User: The target is the DUF3299 domain-containing protein from a Bacteroidota bacterium.

Target sequence: MKKILWTVIFLSFFSLVQAQEHEIIHNRITSEVWDKIAGIKHRVVDDYEYYPIFEEKLKALDGKVVTLKGYIVPIKEGVEHSSFLLSVLPINQCFYCGKNGIPMMVEVNTKKPVRYTENIVNVKGTLKLYNVNAAFACPVVLQQALVSE

Starting minibinder sequence: QFLFNFKNDIELNEFFVYLGRLGNYYYKEFIKQLREIKVTDKEELKFFKEFLERFKKFLEYVEEKTEDEEDKQLIQEALEELEELLEEVEEKLQ

Folding the sequences together gives this model.
Amino acid sequence: MKKILWTVIFLSFFSLVQAQEHEIIHNRITSEVWDKIAGIKHRVVDDYEYYPIFEEKLKALDGKVVTLKGYIVPIKEGVEHSSFLLSVLPINQCFYCGKNGIPMMVEVNTKKPVRYTENIVNVKGTLKLYNVNAAFACPVVLQQALVSE
Amino acid sequence: QFLFNFKNDIELNEFFVYLGRLGNYYYKEFIKQLREIKVTDKEELKFFKEFLERFKKFLEYVEEKTEDEEDKQLIQEALEELEELLEEVEEKLQ
């Protein structure tokens, strides 16, 4: 009887199960503009009162037209949206934040309603910075935005 | 594991602030996912209860600061679902 053979088979089976759990495809989107947004720190006033501290590189973009790629994160029911979030990760990965970290997001306000899609979109809009409590809104907003695939 | 991803209060509060940015639309979906967590160990159940109590405190804060009636209704519905889940966890700890 080969005790070692059974042990090797059992360990190999265990490794296959672990491999399936670790196979998470990370599609985190990056860009120069997202990198500047990633630099935002927060002044913490209370447990849930987080106010942004904007670095000069990001402040230089305030009022400028930029383009960001990302995933649409709806904030209302429905198939057409004039306001939504744009994220570097899809929403279905956002509730597992320990695995991927908290994704960067911006708010998008469009000129025309946009149909929801799971695909990555390009959003071209005027970047605006707001000193708001980050518990209630994104401090970075793309205004008057146009969306394309 | 979901609960082991929060090593301290700062990380937990940052996560709740993130949920706030996602918006009121997602609180009920998040609670639905919390219900799917299989927690049978009493030590883990105690941590889960503490998490739910802090999440309830956060939602109460958000509700208080929210003026829009539709948003307030979404938060209130989420609070009701969270309180039911808390009661279930408390029963398991008995």

Advisor: All structures and binding outcomes here are computed predictions, not measurements.

User: Should I prioritize Y25→F when choosing which binders to make?

Advisor: No, predicted binding falls. In the binder's second helix, either ring lies against target I75, K76 and E77. The tyrosine hydroxyl may suit this partly charged patch, though the unchanged contacts don't explain the loss.

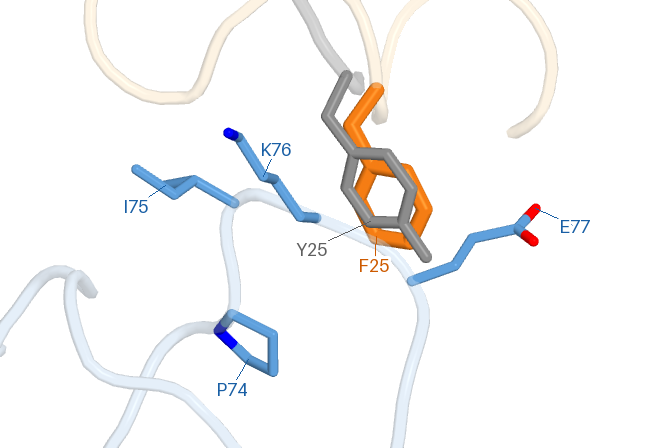
Y25→F beside target P74, I75, K76 and E77, with the old side chain gray, the new one orange and target residues blue. Throughout, dashed lines are the polar contacts of just the one model drawn; some don't hold up in repeat predictions, and the text doesn't count them.

User: Is L22→F expected to increase affinity for the target?

Advisor: No, a decrease is expected. L22, in the binder's first helix, meets target I91 and M105. Phenylalanine also reaches target C94 and F95, but the binder shifts and its R21 trades a hydrogen bond with the target's A134 backbone for one with H42. The ring may be too bulky for this hydrophobic spot.

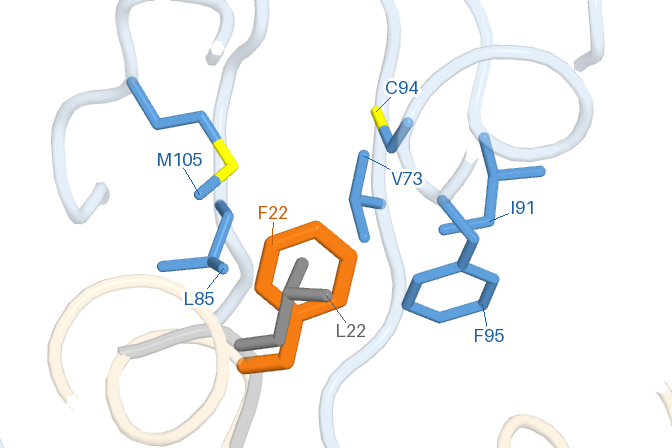
L22→F among target V73, L85, I91, C94, F95 and M105.

User: Is the N13→K variant predicted to be a poorer binder than the best design so far?

Advisor: Yes, it is modelled as far poorer. N13, in the first helix, touches target D47. Lysine forms a salt bridge with D47 and reaches target Y48, but binder E14 and R21 lose contacts, and binder Y61 loses its hydrogen bond to target N133. The charge pair apparently cannot offset those losses.

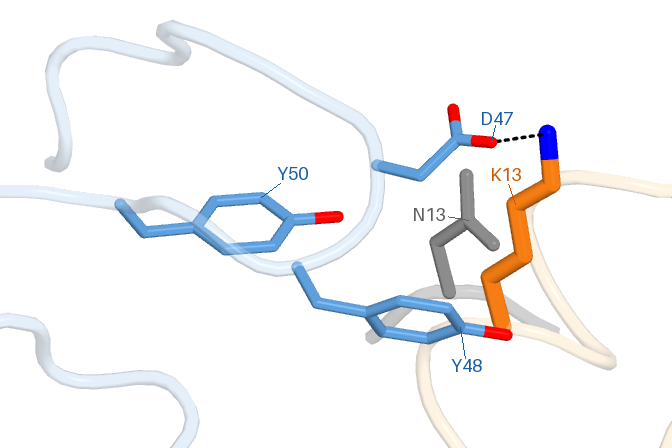
N13→K beside target D47, Y48 and Y50.

User: Any predicted binding penalty from E14→Q/V17→A?

Advisor: Yes, a penalty is predicted. In the first helix, E14 rests against target Y50, whereas glutamine only grazes Y50 and I102. Binder V17 contacts target Y48, Y50, A134 and A135, of which alanine keeps Y50 and A135, and the pose shifts. Lost packing is a plausible cause, but this trial cannot separate the mutations.

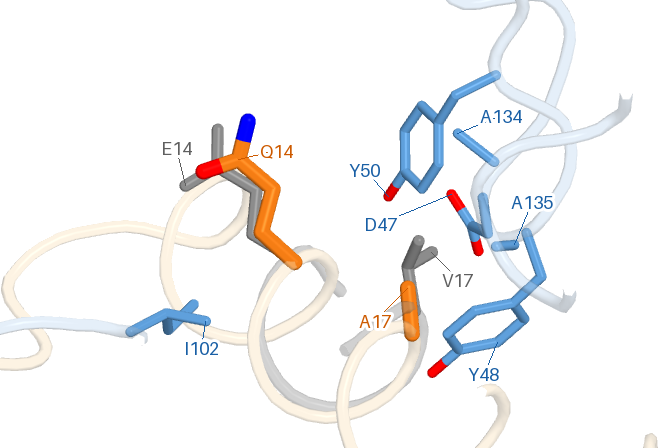
E14→Q/V17→A with target D47, Y48, Y50, I102, A134 and A135.

User: Should Y25→E be a priority to make?

Advisor: No, predicted binding falls sharply. Tyrosine lies along target I75, K76 and E77, while the glutamate variant cannot be placed reliably on the target. Losing the ring and putting a negative charge near target E77 could both hurt.

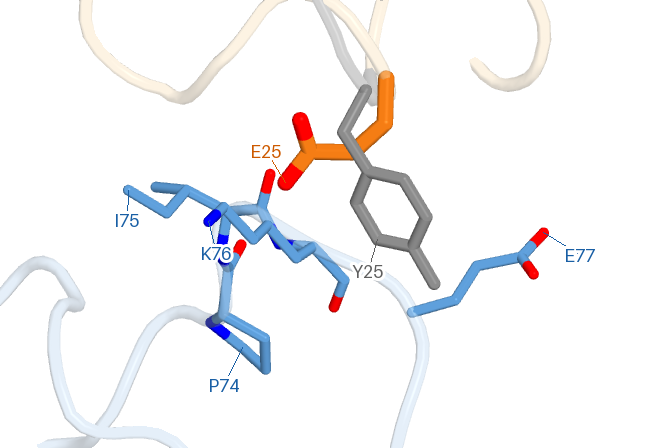
Y25→E laid onto the earlier design's pose, beside target P74, I75, K76 and E77.

User: Is E14→I expected to increase affinity?

Advisor: No, a large decrease is expected. Binder E14 contacts target Y50, but isoleucine yields no trustworthy arrangement of the complex, so its contacts are unknown. A branched, nonpolar side chain may be a poor substitute for flexible, charged glutamate here.

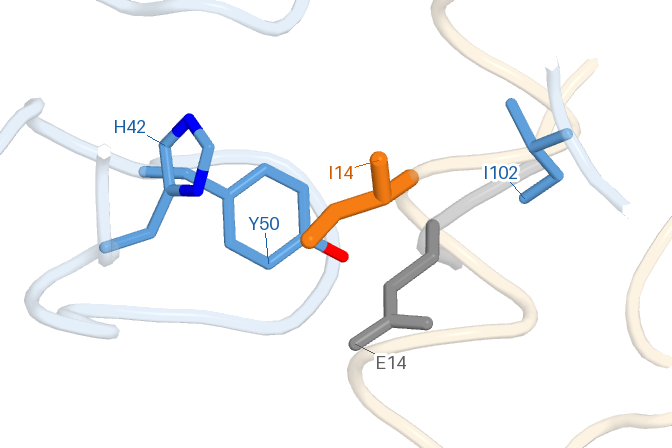
E14→I near target H42, Y50 and I102.

User: Is the Y61→W variant modelled as a poorer binder than the best design so far?

Advisor: No, it is predicted to bind better, and the mutation is carried forward. Y61, in the binder's third helix, touches target Y48 and F136 and hydrogen-bonds to N133. Tryptophan gives up that bond, keeps both aromatic neighbours and adds target E49 and A135. As the pose shifts, binder L22 exchanges target I91 for F95. The broader ring's coverage seems to outweigh the hydrogen bond.

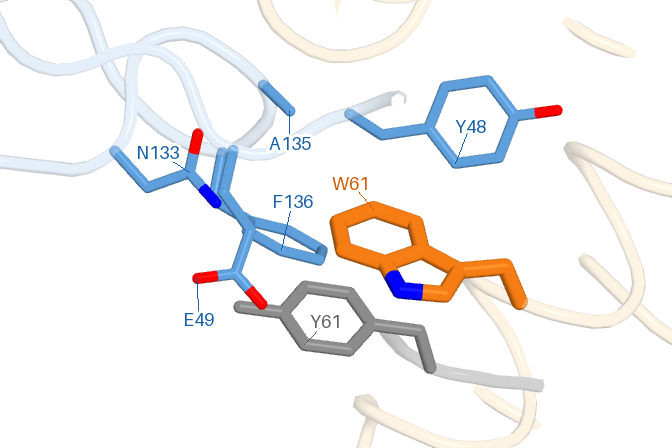
Y61→W with target Y48, E49, N133, A135 and F136.

User: Any computed binding penalty from N5→G/I10→Q?

Advisor: None; a gain is predicted, and both mutations join Y61→W in the best design so far. N5, in a binder loop, has no stable target contact beforehand, and glycine only brushes target F10. In the first helix, I10 grazes target Y50, while glutamine makes a backbone hydrogen bond with it. Binder L22 also regains target I91. The new bond or a more flexible loop could help, but neither mutation is tested alone.

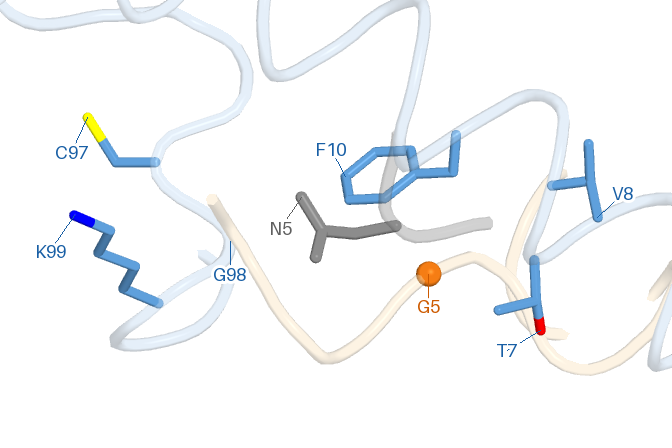
N5→G near target T7, V8, F10, C97, G98 and K99.

User: Should I prioritize G23→S?

Advisor: No, deprioritize it; predicted binding falls. G23, in the loop between the binder's first two helices, has no lasting target contact. Serine touches target I75 and hydrogen-bonds to its backbone, but the binder moves and its R21 loses the bond to target A134. The turn may depend on backbone angles that glycine adopts most easily.

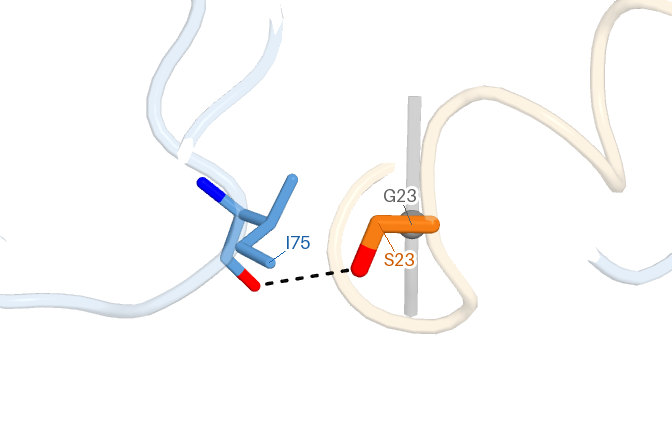
G23→S beside target I75.

User: Is L19→Y expected to raise affinity?

Advisor: No, a large decrease is expected. L19, in the first helix, sits against target F95, and tyrosine adds target I102. In the shifted pose, binder Y18 leaves target P103 and M105 for H42, and binder R21 loses its bond to target A134. The larger ring probably disturbs how the helix sits.

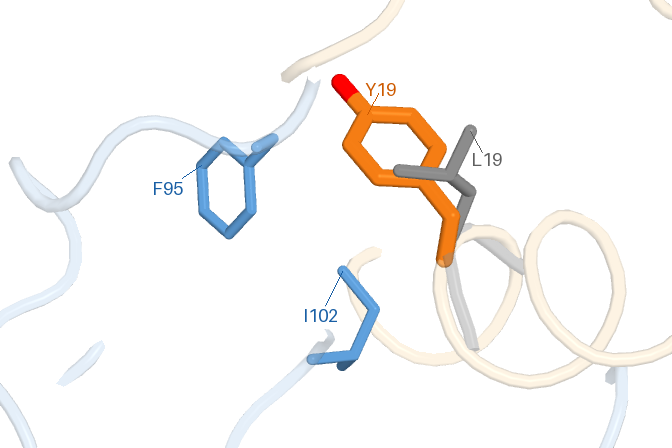
L19→Y beside target F95 and I102.

User: Is the L19→Y/L74→E variant predicted to bind more poorly than the best design so far?

Advisor: Yes, it is modelled as poorer. Tyrosine meets target I102 in place of leucine's partner F95, the pose shifts, and binder Q10 loses its bond to target Y50. Position 74, in the binder's fourth helix, makes no consistent target contact with either side chain. The drop is milder than with L19→Y alone, for reasons the contacts leave unclear.

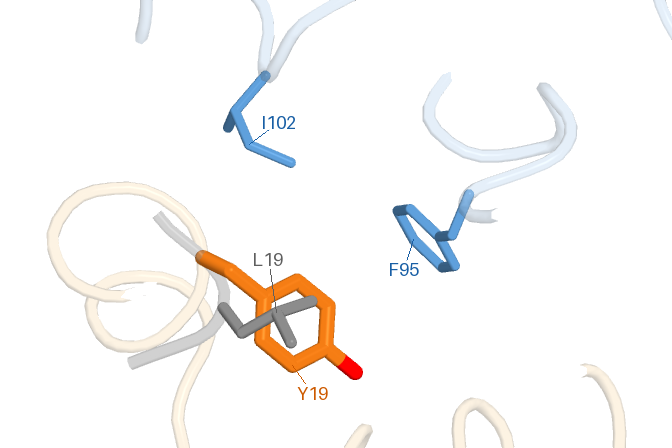
L19→Y in the double variant, with target F95 and I102.

User: Any predicted binding penalty from L19→Y/G23→S?

Advisor: Yes, a large one is predicted. Tyrosine keeps leucine's contact with target F95, and serine adds a bond to the target's I75 backbone. However, the binder shifts, its F15 and Q33 leave target F95, and its R21 loses the bond to target A134. Each mutation is unfavorable alone, and neither rescues the other.

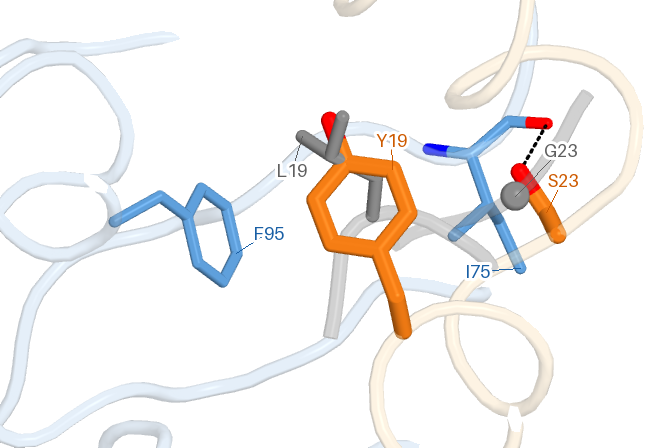
L19→Y/G23→S with target I75 and F95.

User: Should I prioritize K38→E when choosing what to make?

Advisor: There is no particular reason to; predicted binding is about unchanged, so K38 stays. This binder loop residue only skims target L16, and glutamate finds no regular partner. The position is probably too peripheral for the charge reversal to matter.

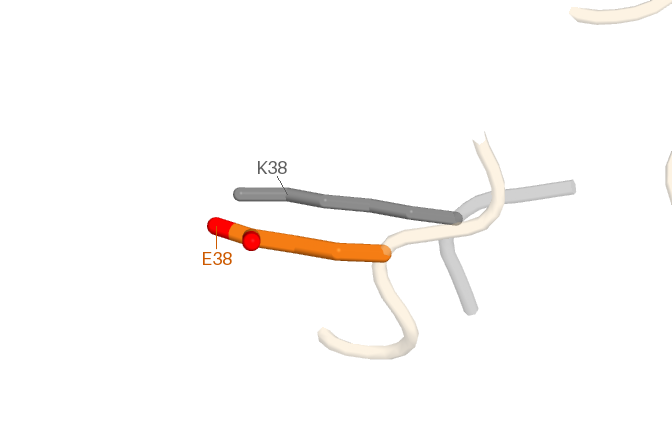
K38→E, with no target residue close enough to be drawn.

User: Is R21→T expected to increase affinity?

Advisor: Yes, an increase is expected, and this becomes the best design so far. R21, in the first helix, contacts target A134, A137 and C138 and hydrogen-bonds to the A134 backbone. Threonine also bonds there and keeps C138, while adding target M105 and a backbone-to-backbone hydrogen bond with A134. The pose shifts, bringing binder W61 against target E49 and binder V62 against target F136. A short polar side chain may let the helix settle closer.

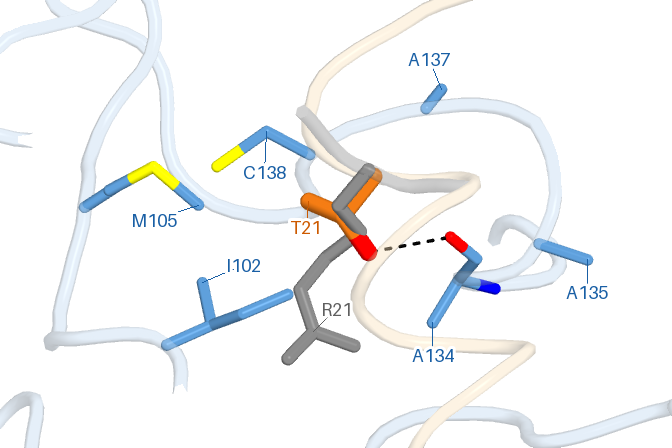
R21→T with target I102, M105, A134, A135, A137 and C138.

User: Is the L22→S variant predicted to be a poorer binder than the best design so far?

Advisor: Yes, it is computed to be poorer. Leucine now nestles against target I91, F95 and M105, whereas serine scarcely reaches target L85 and M105, and the binder shifts. Together with the earlier phenylalanine trial, this suggests the patch suits a medium-sized hydrophobic side chain.

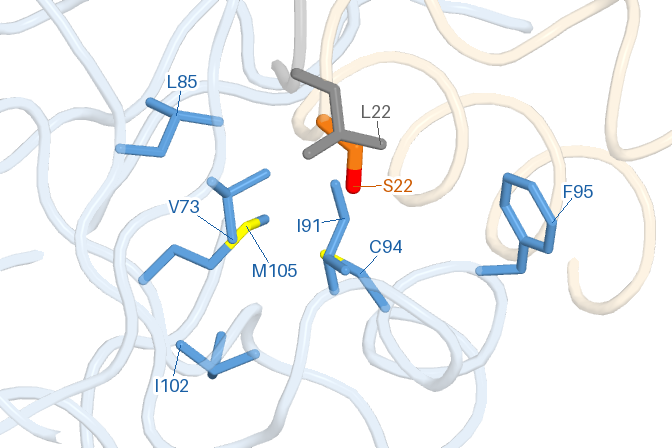
L22→S among target V73, L85, I91, C94, F95, I102 and M105.

User: Any modelled binding penalty from E29→Y?

Advisor: None is predicted, and no bonus either, so E29 stays. Both side chains meet target F95 from the binder's second helix. With tyrosine, binder Q33 loses target F95 and binder V62 loses target F136, which may cancel any benefit from pairing aromatic rings.

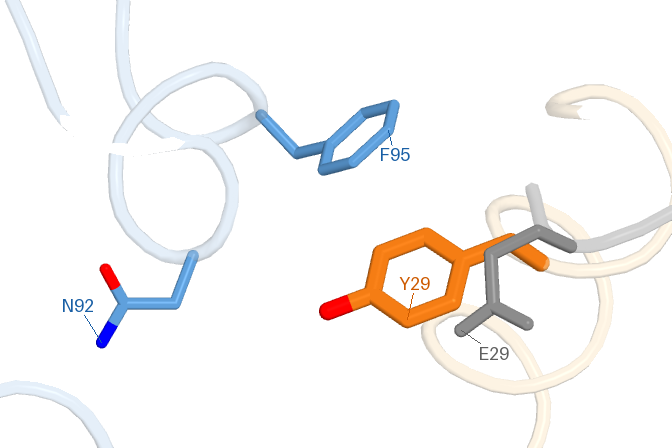
E29→Y beside target N92 and F95.

User: Should I prioritize L19→Y/T21→G?

Advisor: No, predicted binding falls steeply. Tyrosine keeps target F95 and adds I102. Glycine loses threonine's hydrogen bonds to target A134 and only grazes target L85, A134, A135 and C138. The pose shifts, separating binder L22 from target I91 and binder F30 from target F95. L19→Y alone is already very unfavorable in an earlier design, so glycine's share is uncertain.

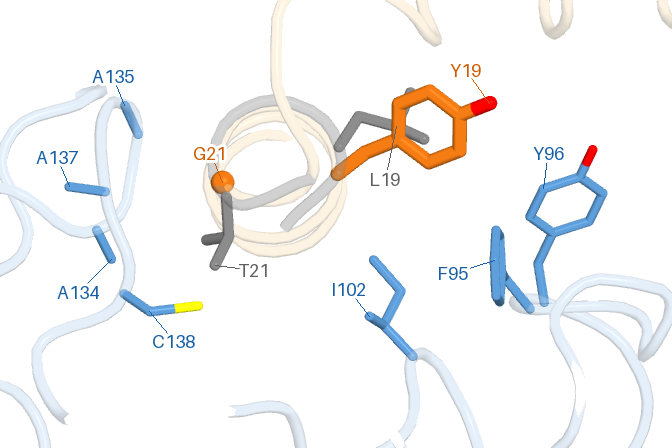
L19→Y/T21→G with target F95, Y96, I102, A134, A135, A137 and C138.

User: Which design is best overall, and what does this target want from a binder?

Advisor: The best carries N5→G/I10→Q/R21→T/Y61→W. It is predicted to bind far better than the starting design, with a confidently modelled interface.

Final sequence: QFLFGFKNDQELNEFFVYLGTLGNYYYKEFIKQLREIKVTDKEELKFFKEFLERFKKFLEWVEEKTEDEEDKQLIQEALEELEELLEEVEEKLQ

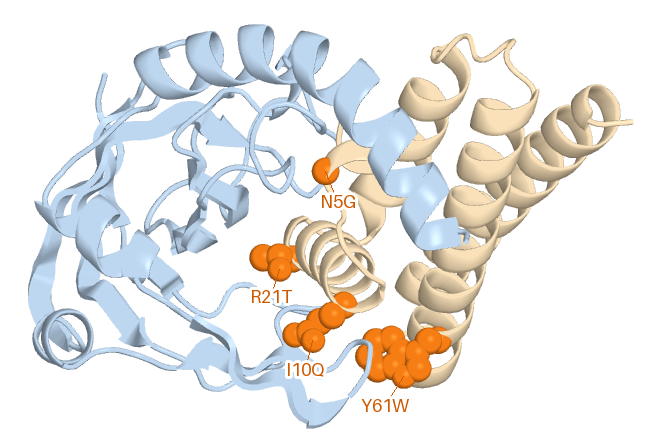
The whole final complex, with the target pale blue, the binder pale orange and side chains that differ from the start as orange spheres.

The predictions favor a closely seated first helix. Binder E14 meets target Y50, and binder V17 fits among target Y48, Y50, A134 and A135. Leucines suit binder positions 19 and 22, which together cover target I91, F95 and M105. At binder position 21, short, polar threonine is preferred, with hydrogen bonds to the target's A134 backbone.

Aromatic side chains carry much of the remaining interface: binder Y25 against target I75 and K76, the unvaried binder Y26 and F30 around target F95, and binder W61 against target Y48 and F136. Binder G5 and Q10 are favored as a pair, although neither is a main contact in the final complex.

The predictions argue against lysine at binder position 13, isoleucine at 14, tyrosine at 19, phenylalanine or serine at 22, serine at 23, and phenylalanine or glutamate at 25. An added salt bridge or hydrogen bond can accompany weaker predicted binding, so judge each new contact together with what the rest of the interface loses.